The target was an ankyrin repeat protein from Meloidogyne incognita.

Target sequence: MDIFMASSIGNYALVEEYILNNNELVNYKNKKGWTPIMYSAQSGNMDVCKLLLDNGANPELTNDVGKNANDLAVYWGHPPFN

Starting antibody Fv, numbered sequentially along each chain: VH: QVQLKESGPGLVAPSQSLSITCTVSGFSLTLRSVNWVRQPPGKGLEWLGMILSAGKTNYNSALKSRLSISKDNSKSQVFLKMNSLHTDDTARYYCARLRRRKKSYWGQGTTLTVSS VL: DIQMTQSPASLSASVGETVTITCRASGNIKNNLAWYQQKQGKSPQLLVYYAKKLEDGVPSRFSGSGSGTQYSLKINSLQPEDFGSYYCQHLFTKHFTFGGGTKLEIK

All structures and outcomes were computed by a prediction model, and binding was never measured.

The first round made the heavy-chain swap R101N in CDR-H3, where the arginine had rested against target N55 and G56. Computed binding went up, and the variant became the parent sequence. The asparagine kept the G56 contact and formed a main-chain hydrogen bond with target D54, while heavy-chain K102 lost its salt bridge to D54. The shorter, neutral side chain may have let the two backbones meet more favorably.

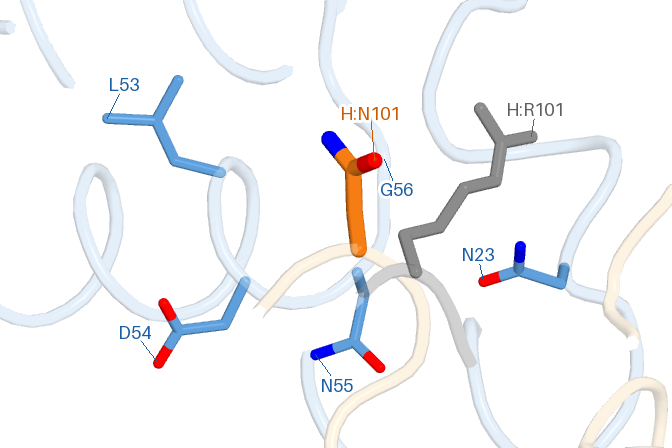
Heavy-chain R101N beside target D54, N55 and G56, with the old side chain gray, the new one orange and target residues blue. Only one of the repeated predictions is pictured each time, with dashes for its possible hydrogen bonds; the description keeps to bonds found in a majority of the models.

Round 2 combined heavy-chain L52K and S53H in CDR-H2. The leucine had packed against target E16 and L20, and the serine had touched target Y12 and hydrogen-bonded to E16 through both backbone and side chain. The variant ranked far lower than the parent sequence and was dropped. It could not be placed reliably on the target. A charge beside L20 or crowding near E16 could have been responsible, but this round did not separate them.

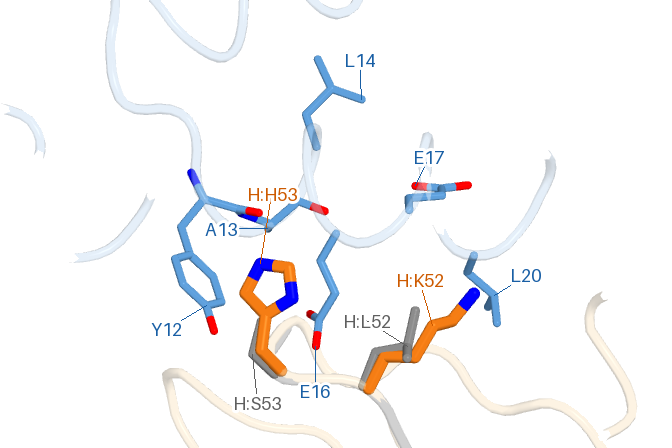
Heavy-chain L52K and S53H, overlaid on the parent pose near target Y12, E16, E17 and L20.

In round 3, heavy-chain R97W replaced a CDR-H3 arginine that formed a salt bridge with target D54 in the parent sequence. The predicted effect was positive, and the swap was kept. The tryptophan only grazed D54, but heavy-chain K102 regained its salt bridge to that residue. This exchange did not clearly explain the gain, although removing a charge from a strongly basic loop may have helped it settle.

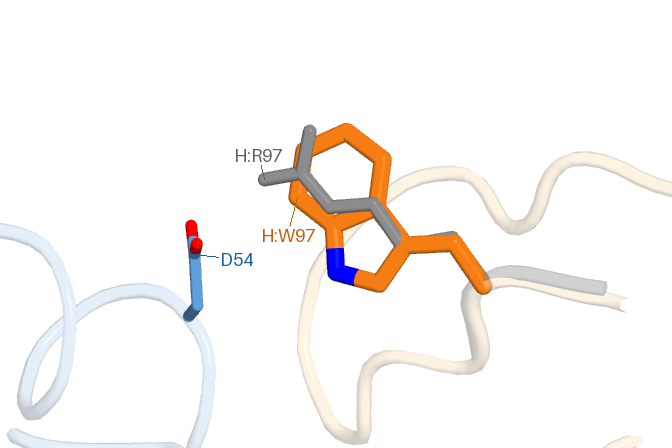
Heavy-chain R97W with target D54.

Round 4 paired heavy-chain L52M with light-chain T93S. The leucine had contacted target E16 and L20, and the CDR-L3 threonine had hydrogen-bonded to the backbone of target L20 and N21. The pair scored above the parent sequence, and both swaps were carried forward. The methionine lay against target E17 and L20, whereas the serine made only marginal contact.

Elsewhere, heavy-chain N58 gained a hydrogen bond to target N21, heavy-chain R100 packed against target L20, and light-chain Y50 reached target G56. Light-chain K30 stopped packing against target E24 but kept its salt bridge. The spread of these changes suggested a small resettling of the interface, which could not be credited to either swap alone.

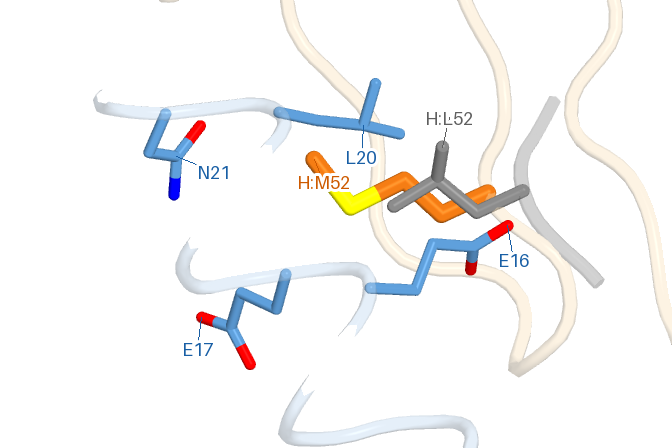
Heavy-chain L52M among target E16, E17, L20 and N21.

Round 5 tested heavy-chain M52R, replacing the methionine that now touched target E17 and L20. Computed binding went down sharply, and the methionine stayed. No dependable arrangement of the complex emerged. Despite the nearby glutamates, this position probably needed a nonpolar side chain to cover L20, a reading that also fitted the lysine variant of round 2.

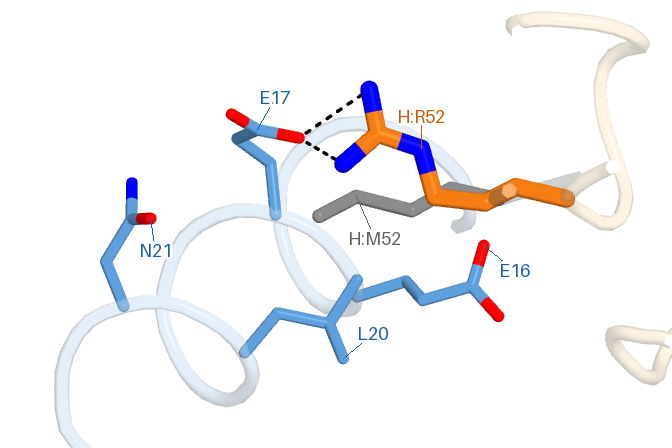
Heavy-chain M52R near target E16, E17, L20 and N21.

In round 6, heavy-chain S53W exchanged the serine that touched target Y12 and hydrogen-bonded to target E16. The swap was predicted to impair binding severely and was discarded. The binding mode became too uncertain to assign contacts. Like histidine earlier, tryptophan removed the hydroxyl and added a ring, so the site likely favored a small hydrogen-bond donor close to the target helix.

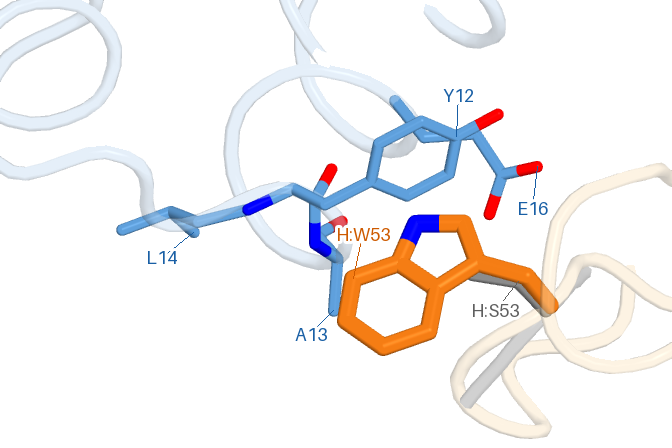
Heavy-chain S53W, overlaid on the parent pose beside target Y12, A13, L14 and E16.

Round 7 introduced heavy-chain K102S in CDR-H3, where the lysine had packed against target D54 and formed a salt bridge with it. The variant ranked higher and became the parent sequence. The serine scarcely reached D54, and no new contact accounted for the gain. Heavy-chain R99 paired with D54 in this variant, so the lysine may have been a surplus charge in a loop that also lay near target K50.

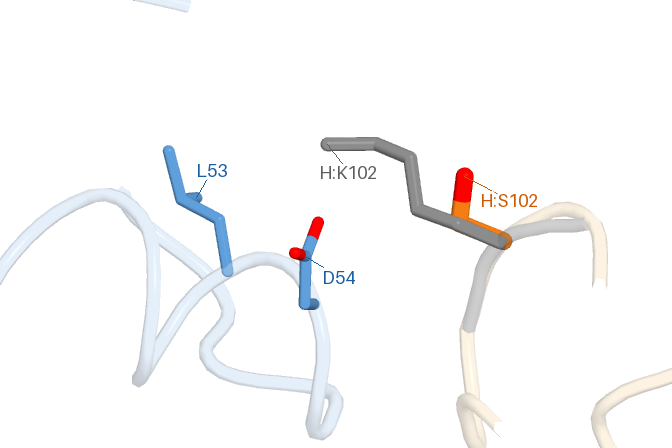
Heavy-chain K102S next to target L53 and D54.

Round 8 made the light-chain swap F92Y in CDR-L3. The phenylalanine had lain against target N23 and E24, with a main-chain hydrogen bond to N23. The predicted effect was negative, so phenylalanine was retained. The tyrosine still touched N23 and gained a hydrogen bond to E24, but it lost the main-chain bond and the packing on E24. Accommodating the hydroxyl may have pulled the residue out of a better fit.

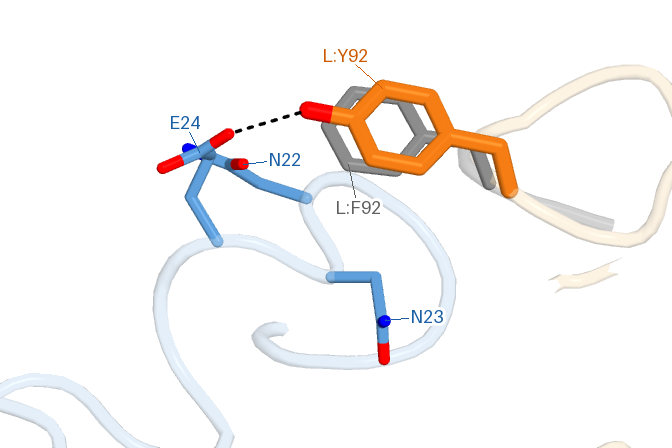
Light-chain F92Y with target N22, N23 and E24.

In round 9, heavy-chain L31Q altered a CDR-H1 leucine that rested on target Y12 and hydrogen-bonded to it through the backbone. Computed binding was essentially unchanged, and the parent sequence stood. The glutamine preserved both contacts and added a hydrogen bond to target D47. That bond may have done little more than repay the cost of taking two polar groups out of water.

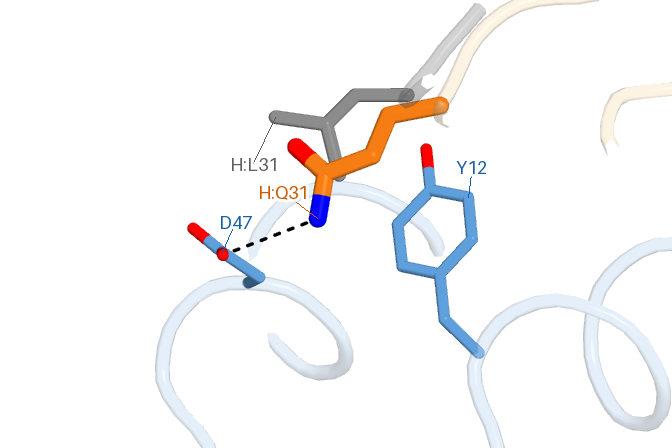
Heavy-chain L31Q beside target Y12 and D47.

Round 10 repeated heavy-chain L31Q, at the contact with target Y12, together with heavy-chain A54G, where the CDR-H2 alanine had only brushed target A13 and E16. The pair ranked about level with the parent sequence, and neither swap was kept. The glutamine again bonded to target D47, and the glycine remained peripheral. Heavy-chain S33 gained a backbone hydrogen bond to target E16 while light-chain N32 lost its packing on target N23, changes that may have offset each other.

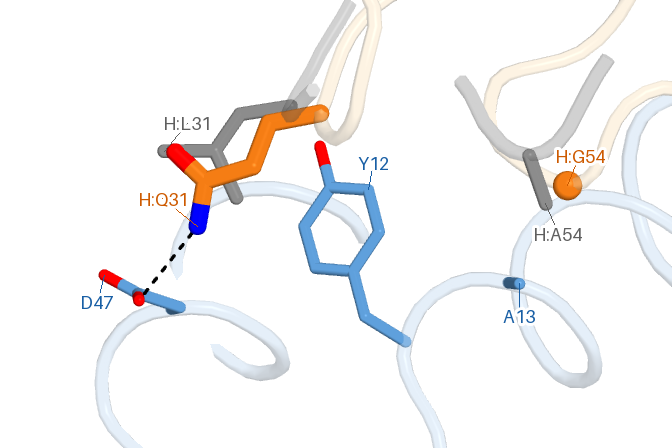
Heavy-chain L31Q and A54G near target Y12, A13 and D47.

Round 11 tested heavy-chain R32Y in CDR-H1. The arginine had hydrogen-bonded to target Y12 while sitting near the like charge of target K50. The variant scored far below the parent sequence and was set aside. The model found no convincing placement for it, leaving the cause uncertain. The arginine's bond to Y12 may have outweighed any repulsion, or the rigid ring may not have fitted.

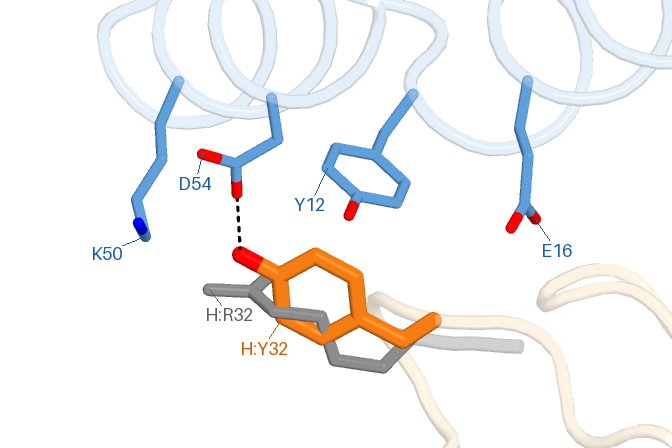
Heavy-chain R32Y with target Y12, E16, K50 and D54.

In round 12, heavy-chain S33T added a methyl group to a CDR-H1 serine in faint contact with target E16 and L20. The predicted effect was neutral, and the serine remained. The threonine hydrogen-bonded to E16 and packed against L20, so the contacts did not explain the lack of benefit.

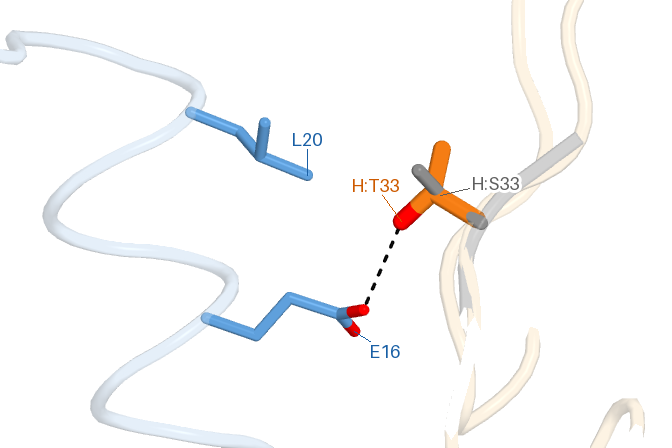
Heavy-chain S33T beside target E16 and L20.

Round 13 introduced light-chain K94P in CDR-L3, where the lysine had touched target N21 and shared a main-chain hydrogen bond with target L20. The variant scored about the same as the parent sequence and was not adopted. Proline, which has no amide hydrogen, lost that bond and only skimmed both residues.

Heavy-chain M50 also lost its packing on target L20, and target N23 lost a hydrogen bond from heavy-chain R100 and packing from light-chain N32. Light-chain S93 may have compensated by settling against target N21 and N22 and bonding to the backbone of N23.

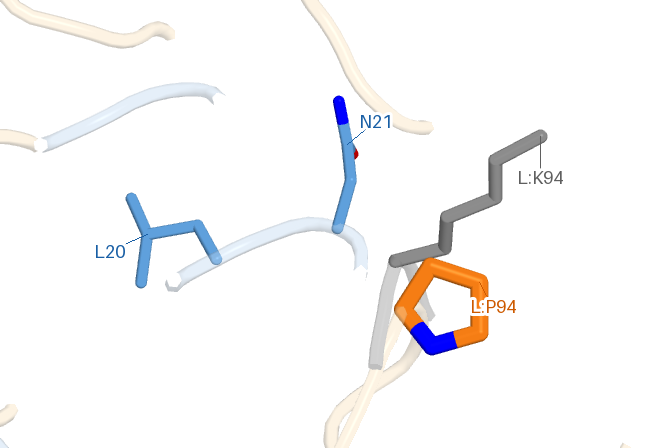
Light-chain K94P next to target L20 and N21.

Round 14 examined heavy-chain A54G alone, removing the methyl group at the fringe of target A13 and E16. Computed binding held roughly steady, and the alanine was kept. The glycine made similarly slight contact, and light-chain N32 again lost its packing on target N23. As in round 10, the methyl group appeared to contribute little.

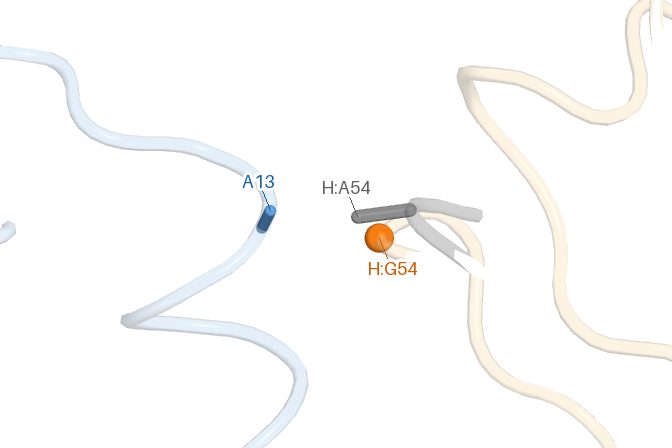
Heavy-chain A54G with target A13.

Round 15 made the light-chain swap F96S, replacing a CDR-L3 ring that pressed against target L20. The swap was predicted to impair binding greatly and was rejected. The serine had no persistent contact with the target. Heavy-chain R100 also came away from L20, heavy-chain N58 lost its bond to target N21, and light-chain N32 stopped packing on target N23. New packing by heavy-chain M52 on target E16 and light-chain K94 on L20 did not make up the loss. The ring probably formed a key wall of the nonpolar pocket around L20.

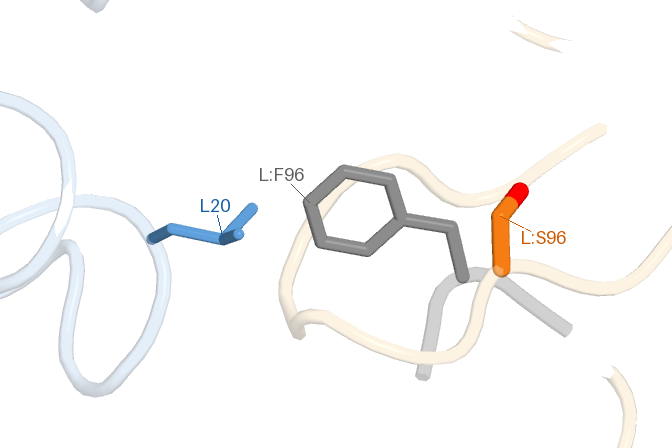
Light-chain F96S beside target L20.

The best design was the parent sequence established in round 7, carrying heavy-chain L52M, R97W, R101N and K102S and light-chain T93S. It ranked far higher than the starting Fv, and its interface was predicted with confidence.

Final sequence: VH: QVQLKESGPGLVAPSQSLSITCTVSGFSLTLRSVNWVRQPPGKGLEWLGMIMSAGKTNYNSALKSRLSISKDNSKSQVFLKMNSLHTDDTARYYCAWLRRNSKSYWGQGTTLTVSS VL: DIQMTQSPASLSASVGETVTITCRASGNIKNNLAWYQQKQGKSPQLLVYYAKKLEDGVPSRFSGSGSGTQYSLKINSLQPEDFGSYYCQHLFSKHFTFGGGTKLEIK

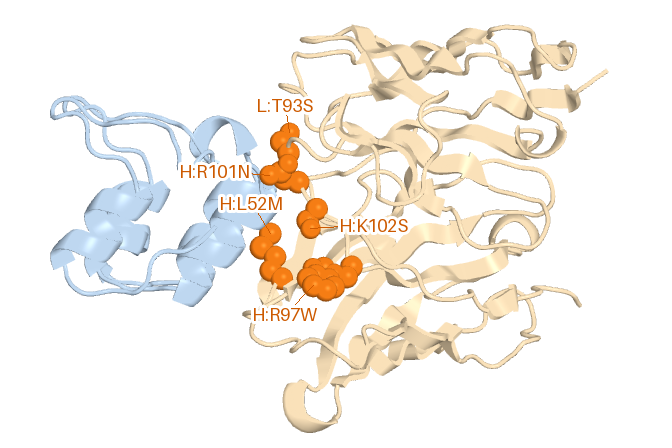
The whole final complex, with the target pale blue, the binder pale orange and side chains that differ from the start as orange spheres.

Overall, the predictions favored a nonpolar enclosure for target L20, built from light-chain F96 and heavy-chain M50 and M52. Beside it they favored a small hydrogen-bond donor at heavy-chain position 53 for target E16, and arginine over tyrosine at heavy-chain position 32 for target Y12. Phenylalanine was preferred to tyrosine at light-chain position 92, against target N23 and E24. In CDR-H3, uncharged residues at heavy-chain positions 97, 101 and 102 ranked higher than the original basic ones. Heavy-chain R99 and R100 engaged target D54, N55 and N23, and heavy-chain K56 and light-chain K30 paired with target E17 and E24, respectively, although none of these binder residues was varied.

The predictions argued most strongly against a positive charge at heavy-chain position 52, bulk at heavy-chain position 53, tyrosine at heavy-chain position 32 and loss of the ring at light-chain position 96. Extra hydrogen bonds from heavy-chain positions 31 and 33 brought no clear gain in computed binding.